The target was a stress protein from Lachnospiraceae, possibly a single domain of it.

Target sequence: MLKHIVMWNIKKEVKDVEKVKREAKEAIEGLYGKVPAIQKITFVTETLPSSNMDVAVIAEVKDEEALKAYATHPLHVEAGEKFIRPFMENRSCIDFFY

Starting minibinder sequence: MREERIERIKERLRRSAPELTPLFVEYAARKILGYLEEGDADGAVRWIRNVAADNPQYLPGFAGRFAAEGSLDALLRAAQ

Predicted structure:
């Protein structure tokens, strides 16, 4: 099983941070059942004060081929285009077998 | 026909970026044609660059090979 974790900060100019978090969570988690490669997906919006990142996606896929299928899936691309790119910055990613 | 134009763009995408998945090729061809149908060739180029930037592991070659001016001209010809 491969874990794909991506973290971001929300851009400082974003005015309604709670709306951005809610809509990103709904869009990203909503890919489950629509993007076949996704075994499990969680979009984290509630963090502890020790965190220096604002949001994260935690996705589980079978292998690297499944990760490519997930990352390039039209629904994933569209969700990123609408709900991530305009509002998020400082993208950091870690992929590992678990 | 619109479907013929889509197939020509798909052929160009496959030739220029053979690493793309069939599902993404279909989606990208339709997205690009949509911009071209509105007379917005610059919009098509911006979309290509943006989607590659969002997927740096799997799509970086896509932007370089396909958004180049000569590749855009080839897209316009294929869409006719």
């Amino acid at each position: 099983m491969l874990k794909h974790i991506v973290m971001w900060n929300i851009k400082k100019e974003v005015k309604d941070v709670e709306k951005v978090k809610r809509e990103a969570k709904e869009a990203i988690e909503g890919l489950y059942g629509k993007v076949p490669a996704i075994q499990k997906i969680t979009f984290v919006t509630e963090t502890l004060p020790s965190s220096n990142m604002d949001v994260a996606v935690i996705a589980e896929v079978k292998d690297e081929e499944a990760l490519k299928a997930y990352a390039t899936h039209p629904l994933h691309v569209e969700a990123g285009e609408k709900f991530i790119r305009p509002f998020m910055e400082n993208r950091s990613c870690i992929d590992f077998f678990y | 026909m619109r479907e013929e134009r889509i197939e020509r763009i798909k052929e160009r995408l496959r030739r220029s970026a053979p690493e793309l998945t069939p599902l993404f090729v279909e989606y990208a061809a339709r997205k690009i044609l949509g911009y071209l149908e509105e007379g917005d060739a610059d919009g098509a180029v911006r979309w290509i660059r943006n989607v590659a930037a969002d997927n740096p592991q799997y799509l970086p070659g896509f932007a370089g090979r396909f958004a180049a001016e000569g590749s855009l001209d080839a897209l316009l010809r294929a869409a006719q």

Every structure and outcome here was computed, and no binding was measured.

## Variant 1: positions 50, 57 and 58

The binder changes p.Asn50Asp + p.Gln57Glu + p.Tyr58His were superior to the starting design by the score. In helix 3, Asn50 had rested against target Arg85, and Asp50 added a salt bridge to it. In the following loop, Gln57 had only grazed target Cys93 and Asp95, whereas Glu57 lay against Cys93 and paired with target Arg91. His58 kept the tyrosine's contacts with target Leu67, Lys68 and Ala71. Giving two arginines acidic partners plausibly helped, although no change was tested alone. This variant became the parent.

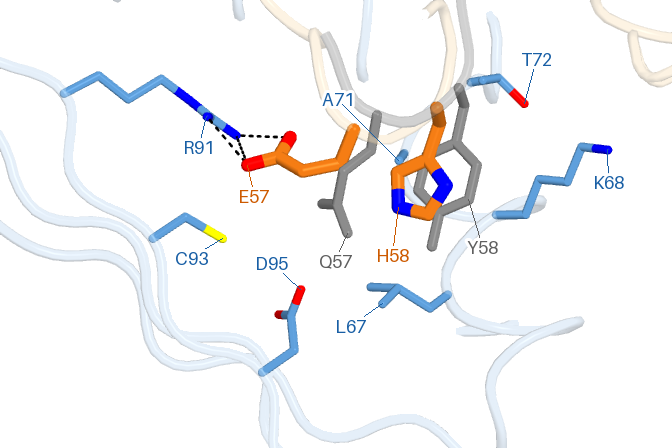
Changes p.Tyr58His and p.Gln57Glu, old side chains gray and new ones orange, with target residues including Lys68, Arg91 and Cys93 in blue. Each close-up shows one of several predicted models, with close polar atoms joined by dashes; a bond that most other predictions lack is treated as absent in the text.

## Variant 2: positions 27, 70 and 72

With p.Tyr27His + p.Gly70Arg + p.Leu72Val, the design again scored as superior. His27, in helix 2, preserved the tyrosine's contacts with target Pro74 and Val77 and added a hydrogen bond to target Glu78. Binder Lys31 also gained a salt bridge to Glu78. Positions 70 and 72, in the binder's helix 5, stayed clear of the target before and after. The smaller, polar ring may have suited this acidic patch, but the credit was shared. All three changes were carried forward.

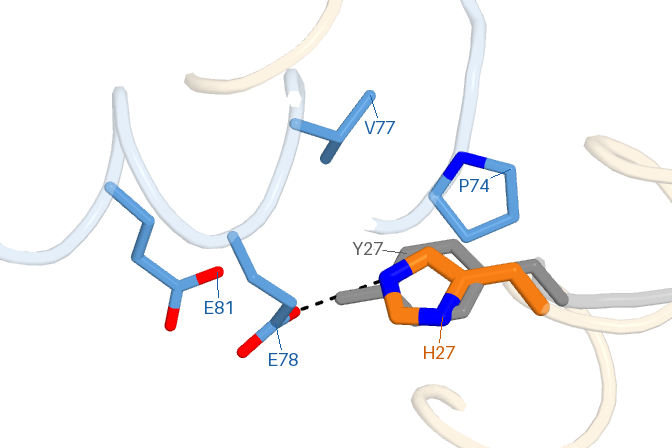
Change p.Tyr27His beside target Pro74, Val77, Glu78 and Glu81.

## Variant 3: positions 19, 21 and 51

The combination p.Glu19Lys + p.Thr21Ile + p.Val51Asp was far inferior by the score, and the binder could not be placed reliably. In the parent, the backbone of loop residue Glu19 hydrogen-bonded to target Lys68, Thr21 brushed target Lys68 and Thr72, and Val51 in helix 3 met target Val77. A lysine near Lys68 risked repulsion, and a carboxylate against Val77 risked burying a charge. Either might have contributed.

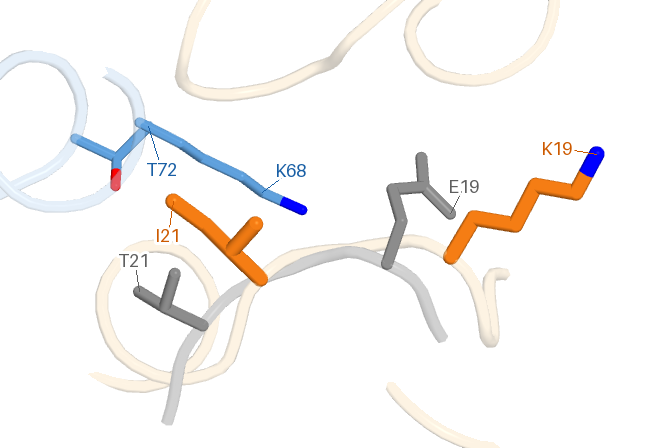
Changes p.Thr21Ile and p.Glu19Lys, overlaid on the parent's pose near target Lys68 and Thr72.

## Variant 4: position 19

The change p.Glu19Ser scored about level with the parent. Ser19 made the same backbone hydrogen bond to target Lys68, suggesting that the glutamate side chain added little. The parent kept Glu19.

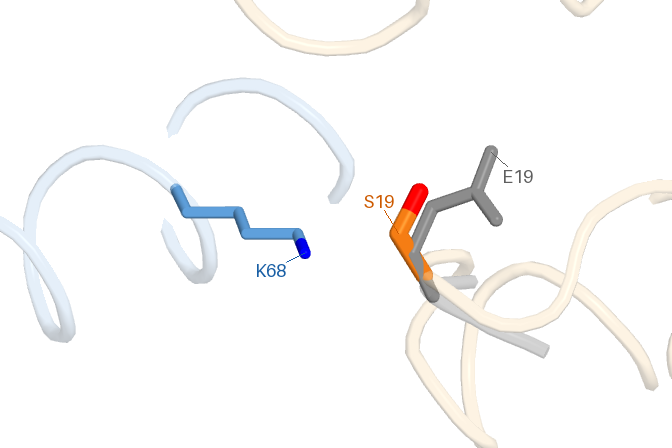
Change p.Glu19Ser next to target Lys68.

## Variant 5: positions 27, 53 and 58

By the score, p.His27Tyr + p.Ala53Ile + p.His58Tyr was far inferior. Tyr27 still touched target Pro74 and Val77 but lost the hydrogen bond to Glu78, and binder Lys31 lost its salt bridge there too. Tyr58 had the same partners as His58, while neither residue at position 53 engaged the target. The Glu78 contacts had now come and gone with His27, which supported its role, though the bulkier Ile53 or Tyr58 could also have been costly.

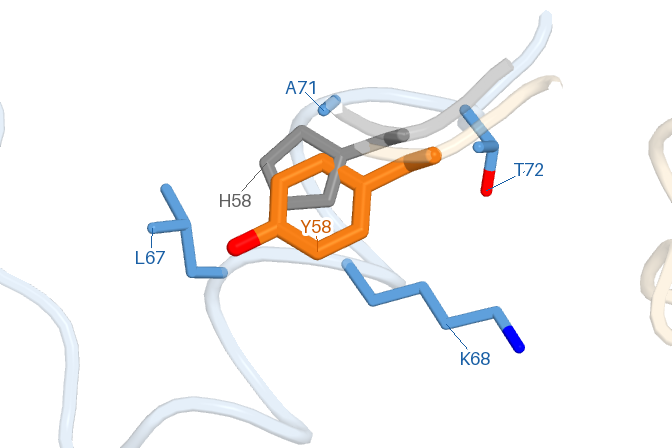
Change p.His58Tyr among target Leu67, Lys68, Ala71 and Thr72.

## Variant 6: positions 21, 23 and 56

Introducing p.Thr21Tyr + p.Leu23Phe + p.Pro56Asp gave a far inferior score and no dependable binding mode. Thr21 had skimmed the target surface, Leu23 in helix 2 had leaned on target Pro74, and loop residue Pro56 had touched target Arg91. Two aromatic rings may have crowded the interface, or losing the proline may have loosened its loop.

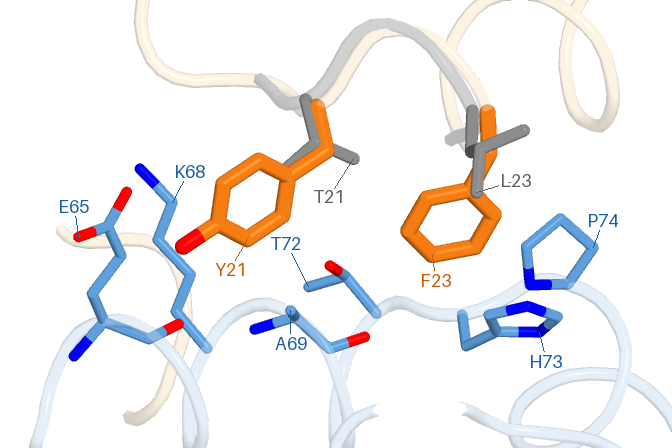
Changes p.Leu23Phe and p.Thr21Tyr, overlaid on the parent's pose near target Lys68, Thr72, His73 and Pro74.

## Variant 7: position 54

On its own, p.Asp54His was far inferior by the score. Asp54, in helix 3, had both lain against target Arg85 and formed a salt bridge with it. His54 kept the contact but, being mostly neutral, lost the ion pair. The negative charge therefore appeared important, even with binder Asp50 serving the same arginine.

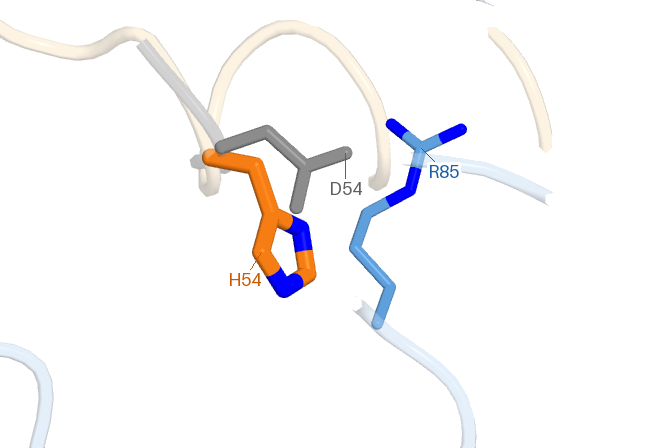
Change p.Asp54His facing target Arg85.

## Variant 8: position 51

The score placed p.Val51Leu far below the parent. Leu51 still reached target Val77, but binder Pro56 lost contact with target Arg91, and binder His58 with target Lys68. One extra carbon may have been enough to nudge the neighboring loop away, so size and shape seemed to matter here as well as hydrophobicity.

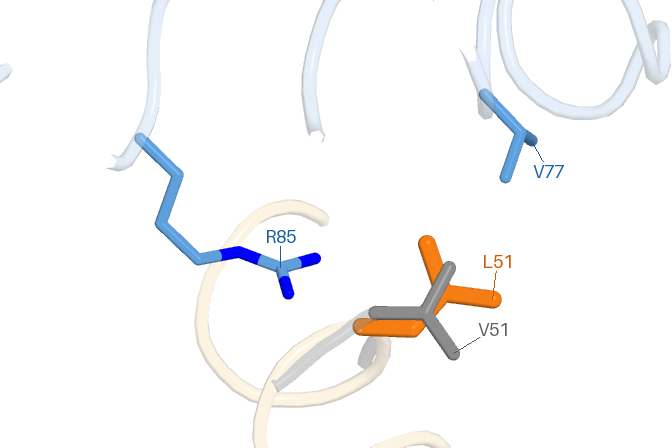
Change p.Val51Leu near target Val77 and Arg85.

## Variant 9: position 47

The variant p.Trp47Asn proved far inferior by the score, and its position on the target became uncertain. Trp47, in helix 3, had hydrogen-bonded to target Glu81. Asparagine can also donate hydrogen bonds, but it probably lacked the indole's reach and bulk.

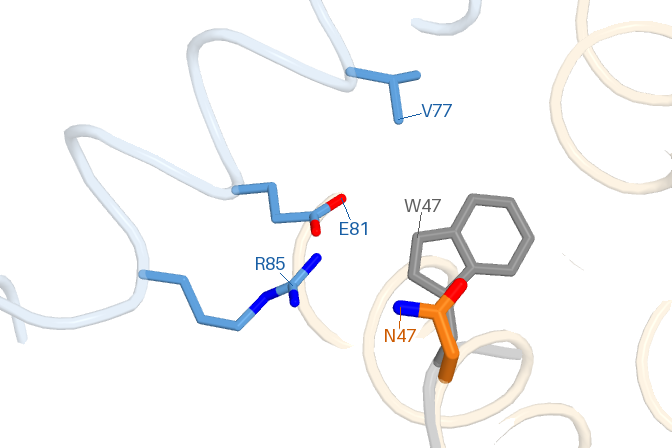
Change p.Trp47Asn, overlaid on the parent's pose near target Val77, Glu81 and Arg85.

## Variant 10: position 21

Tested alone, p.Thr21Ile was inferior by the score. The faint contacts with target Lys68 and Thr72 became equally faint ones with Ala69 and Thr72, which explained little. A hydroxyl may simply have suited this loop better. The milder loss suggested that Ile21 had not caused the collapse of variant 3 by itself.

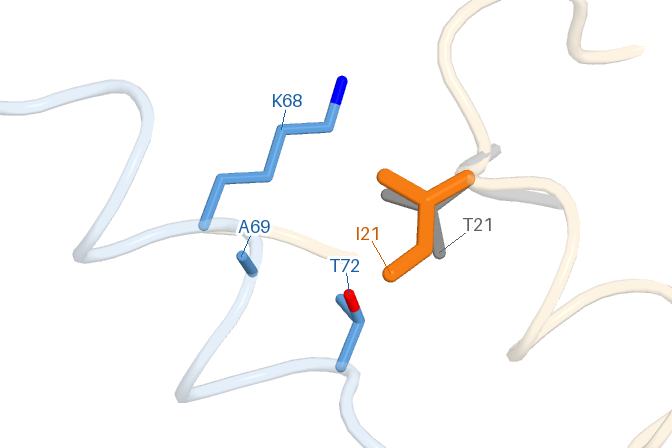
Change p.Thr21Ile beside target Lys68, Ala69 and Thr72.

## Variant 11: position 23

For p.Leu23Gln, the score was inferior to the parent's. Gln23 kept the contact with target Pro74, added His73 and hydrogen-bonded to the target backbone at Ala69. Binder Thr21 also gained a hydrogen bond to target Thr72. However, binder Val51 parted from target Val77, and binder Leu59 from target Thr72. The new polar bonds apparently did not repay the lost nonpolar packing.

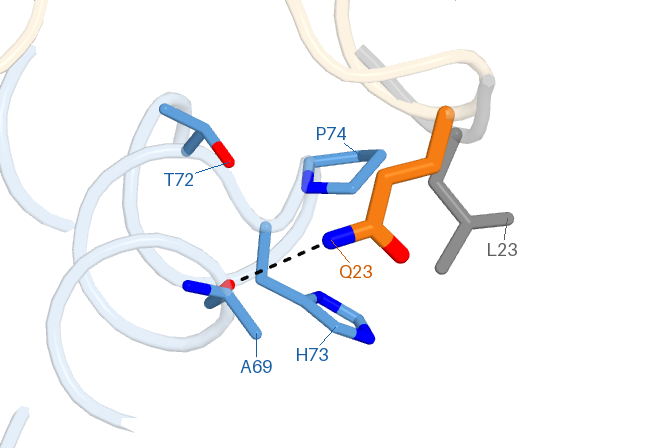
Change p.Leu23Gln among target Ala69, Thr72, His73 and Pro74.

## Variant 12: positions 23, 27 and 51

Together, p.Leu23Gln + p.His27Asn + p.Val51Glu scored as far inferior, with no trustworthy model of the complex. Three binder side chains that had covered target Pro74 and Val77 were replaced at once, including the histidine bonded to Glu78. Gln23 alone had done less harm, so losing the ring or placing an acid against Val77 probably added to the cost.

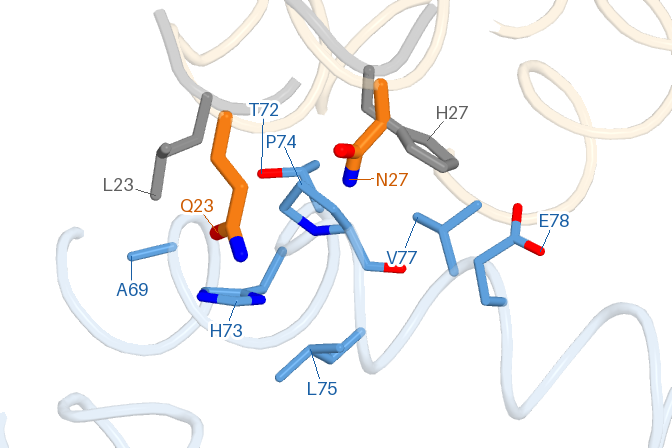
Changes p.His27Asn and p.Leu23Gln, overlaid on the parent's pose near target Pro74, Val77 and Glu78.

## Variant 13: position 60

The change p.Pro60Ser was superior by the score. Neither residue at this helix 4 position made lasting contact with the target. Nearby, however, the backbone of binder Asp54 gained a hydrogen bond to target Arg91, and binder Glu57 settled against Cys93 again. Removing the rigid proline may have let the preceding loop fit more closely. This variant became the parent.

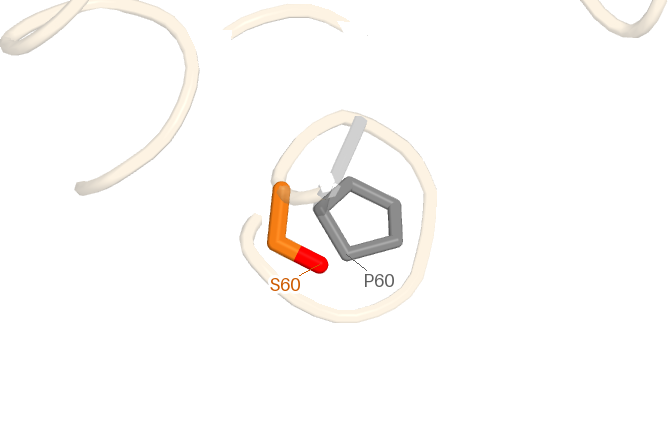
Change p.Pro60Ser, with no target residue close enough to be drawn.

## Variant 14: position 6

Shortening a helix 1 side chain with p.Ile6Val yielded a superior score. Both residues lay away from the target, and the contacts offered no explanation. An effect on the binder's own packing was possible. Val6 was carried forward.

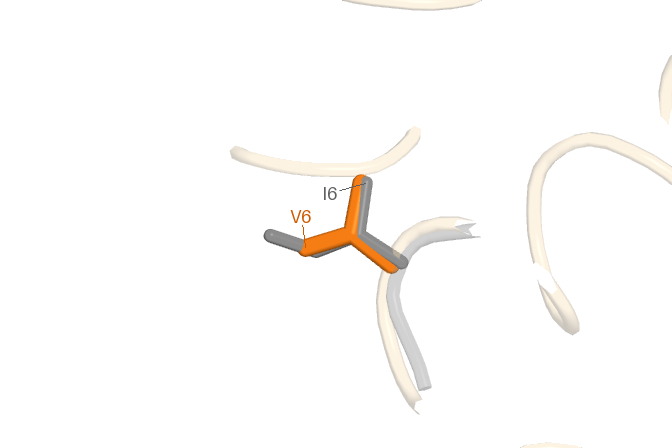
Change p.Ile6Val, with no target residue near enough to appear.

## Variant 15: position 47

The score rated p.Trp47Tyr far inferior. Tyr47 lost the hydrogen bond to target Glu81 and found no other consistent partner. Taken with the asparagine result, this suggested that neither a donor nor an aromatic ring was enough without tryptophan's particular geometry.

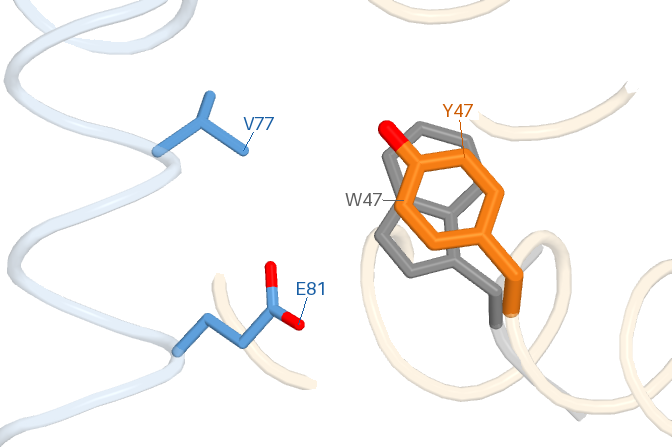
Change p.Trp47Tyr near target Val77 and Glu81.

## Variant 16: positions 19, 54 and 59

The set p.Glu19Lys + p.Asp54Pro + p.Leu59Asp was far inferior by the score and left the binder without a credible placement. Glu19 had bonded to target Lys68, Asp54 to target Arg85 and Arg91, and Leu59 in helix 4 had rested on target Thr72. Proline removed an acid and could have distorted helix 3, while Asp59 put a charge at a nonpolar contact. Their effects could not be separated from that of Lys19.

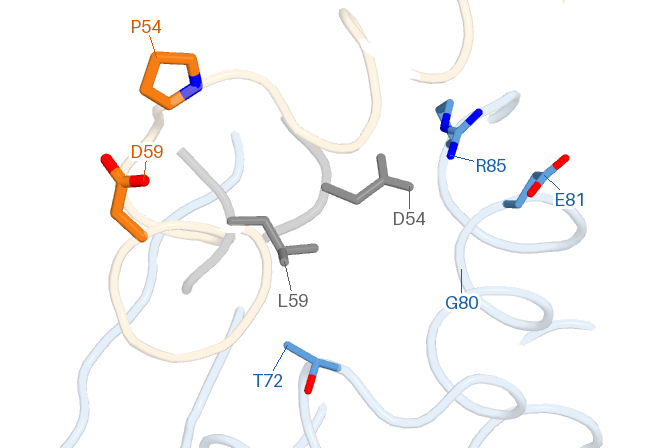
Changes p.Asp54Pro and p.Leu59Asp, overlaid on the parent's pose near target Thr72, Gly80, Glu81 and Arg85.

## Variant 17: positions 19, 54 and 56

With p.Glu19Asp + p.Asp54Tyr + p.Pro56Trp, the score was far inferior and the predicted arrangement unreliable. Asp19 was a conservative replacement near target Lys68. Tyr54, however, could not form the salt bridge to target Arg85, and Trp56 added great bulk where proline had only grazed Arg91. Variant 7 made the missing acid a likely contributor.

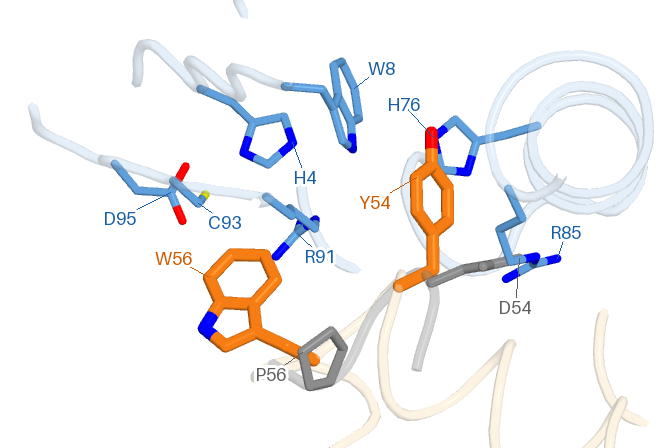
Changes p.Asp54Tyr and p.Pro56Trp, with target residues including Arg85, Arg91 and Cys93.

## Variant 18: positions 23, 31 and 54

The changes p.Leu23Phe + p.Lys31Arg + p.Asp54Asn came out far inferior by the score. Phe23 touched target His73 as well as Pro74. In helix 2, Lys31 had bridged target Glu78 and Glu81, whereas Arg31 reached only Glu81. Asn54 stayed against target Arg85 but traded the salt bridge and the Arg91 bond for a hydrogen bond to the target backbone at Gly80. Binder Thr21 and Asn55 gained contacts with target Thr72 and Ala71, respectively, but these apparently could not offset the lost ion pairs.

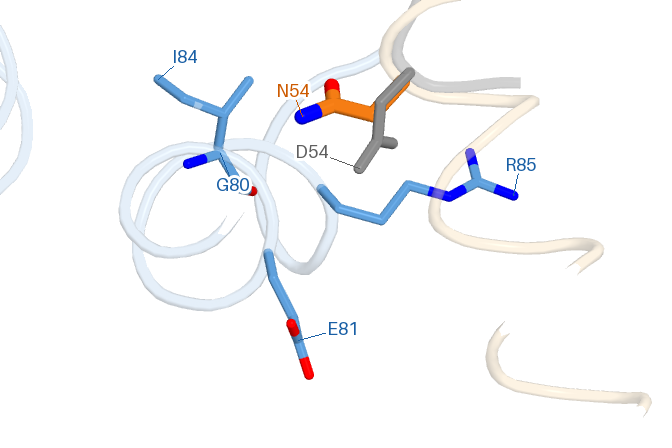
Change p.Asp54Asn among target Gly80, Glu81, Ile84 and Arg85.

## The resulting design

Variant 14 was the best overall, with a confidently predicted interface and a score far superior to the starting design's. It carried p.Ile6Val + p.Tyr27His + p.Asn50Asp + p.Gln57Glu + p.Tyr58His + p.Pro60Ser + p.Gly70Arg + p.Leu72Val.

Final sequence: MREERVERIKERLRRSAPELTPLFVEHAARKILGYLEEGDADGAVRWIRDVAADNPEHLSGFAGRFAAERSVDALLRAAQ

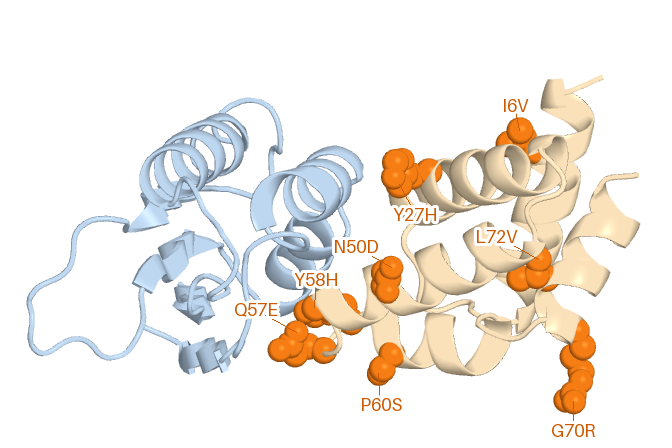
The whole final complex, with the target pale blue, the binder pale orange and side chains that differ from the start as orange spheres.

The predictions favored a binder that matched the target's charges around a snug nonpolar center. Target Arg85 was served by acids at binder positions 50 and 54, and target Arg91 by Glu57. Target Glu78 and Glu81 were met by binder His27, Lys31 and Trp47. Single changes gave the firmest support to Asp54, Trp47 and Val51.

At the center, the models favored Val51 against target Val77 and Leu23 against Pro74, with binder Phe24 and Leu59 resting on target Thr72 and His58 covering Leu67, Lys68 and Ala71. Binder position 19 bonded through its backbone and accepted serine, while threonine was preferred to isoleucine at 21. Away from the target, Ser60 and Val6 each helped.

The predictions argued against removing the charge at 54, replacing Trp47, enlarging or charging position 51, and trading nonpolar packing for extra hydrogen bonds.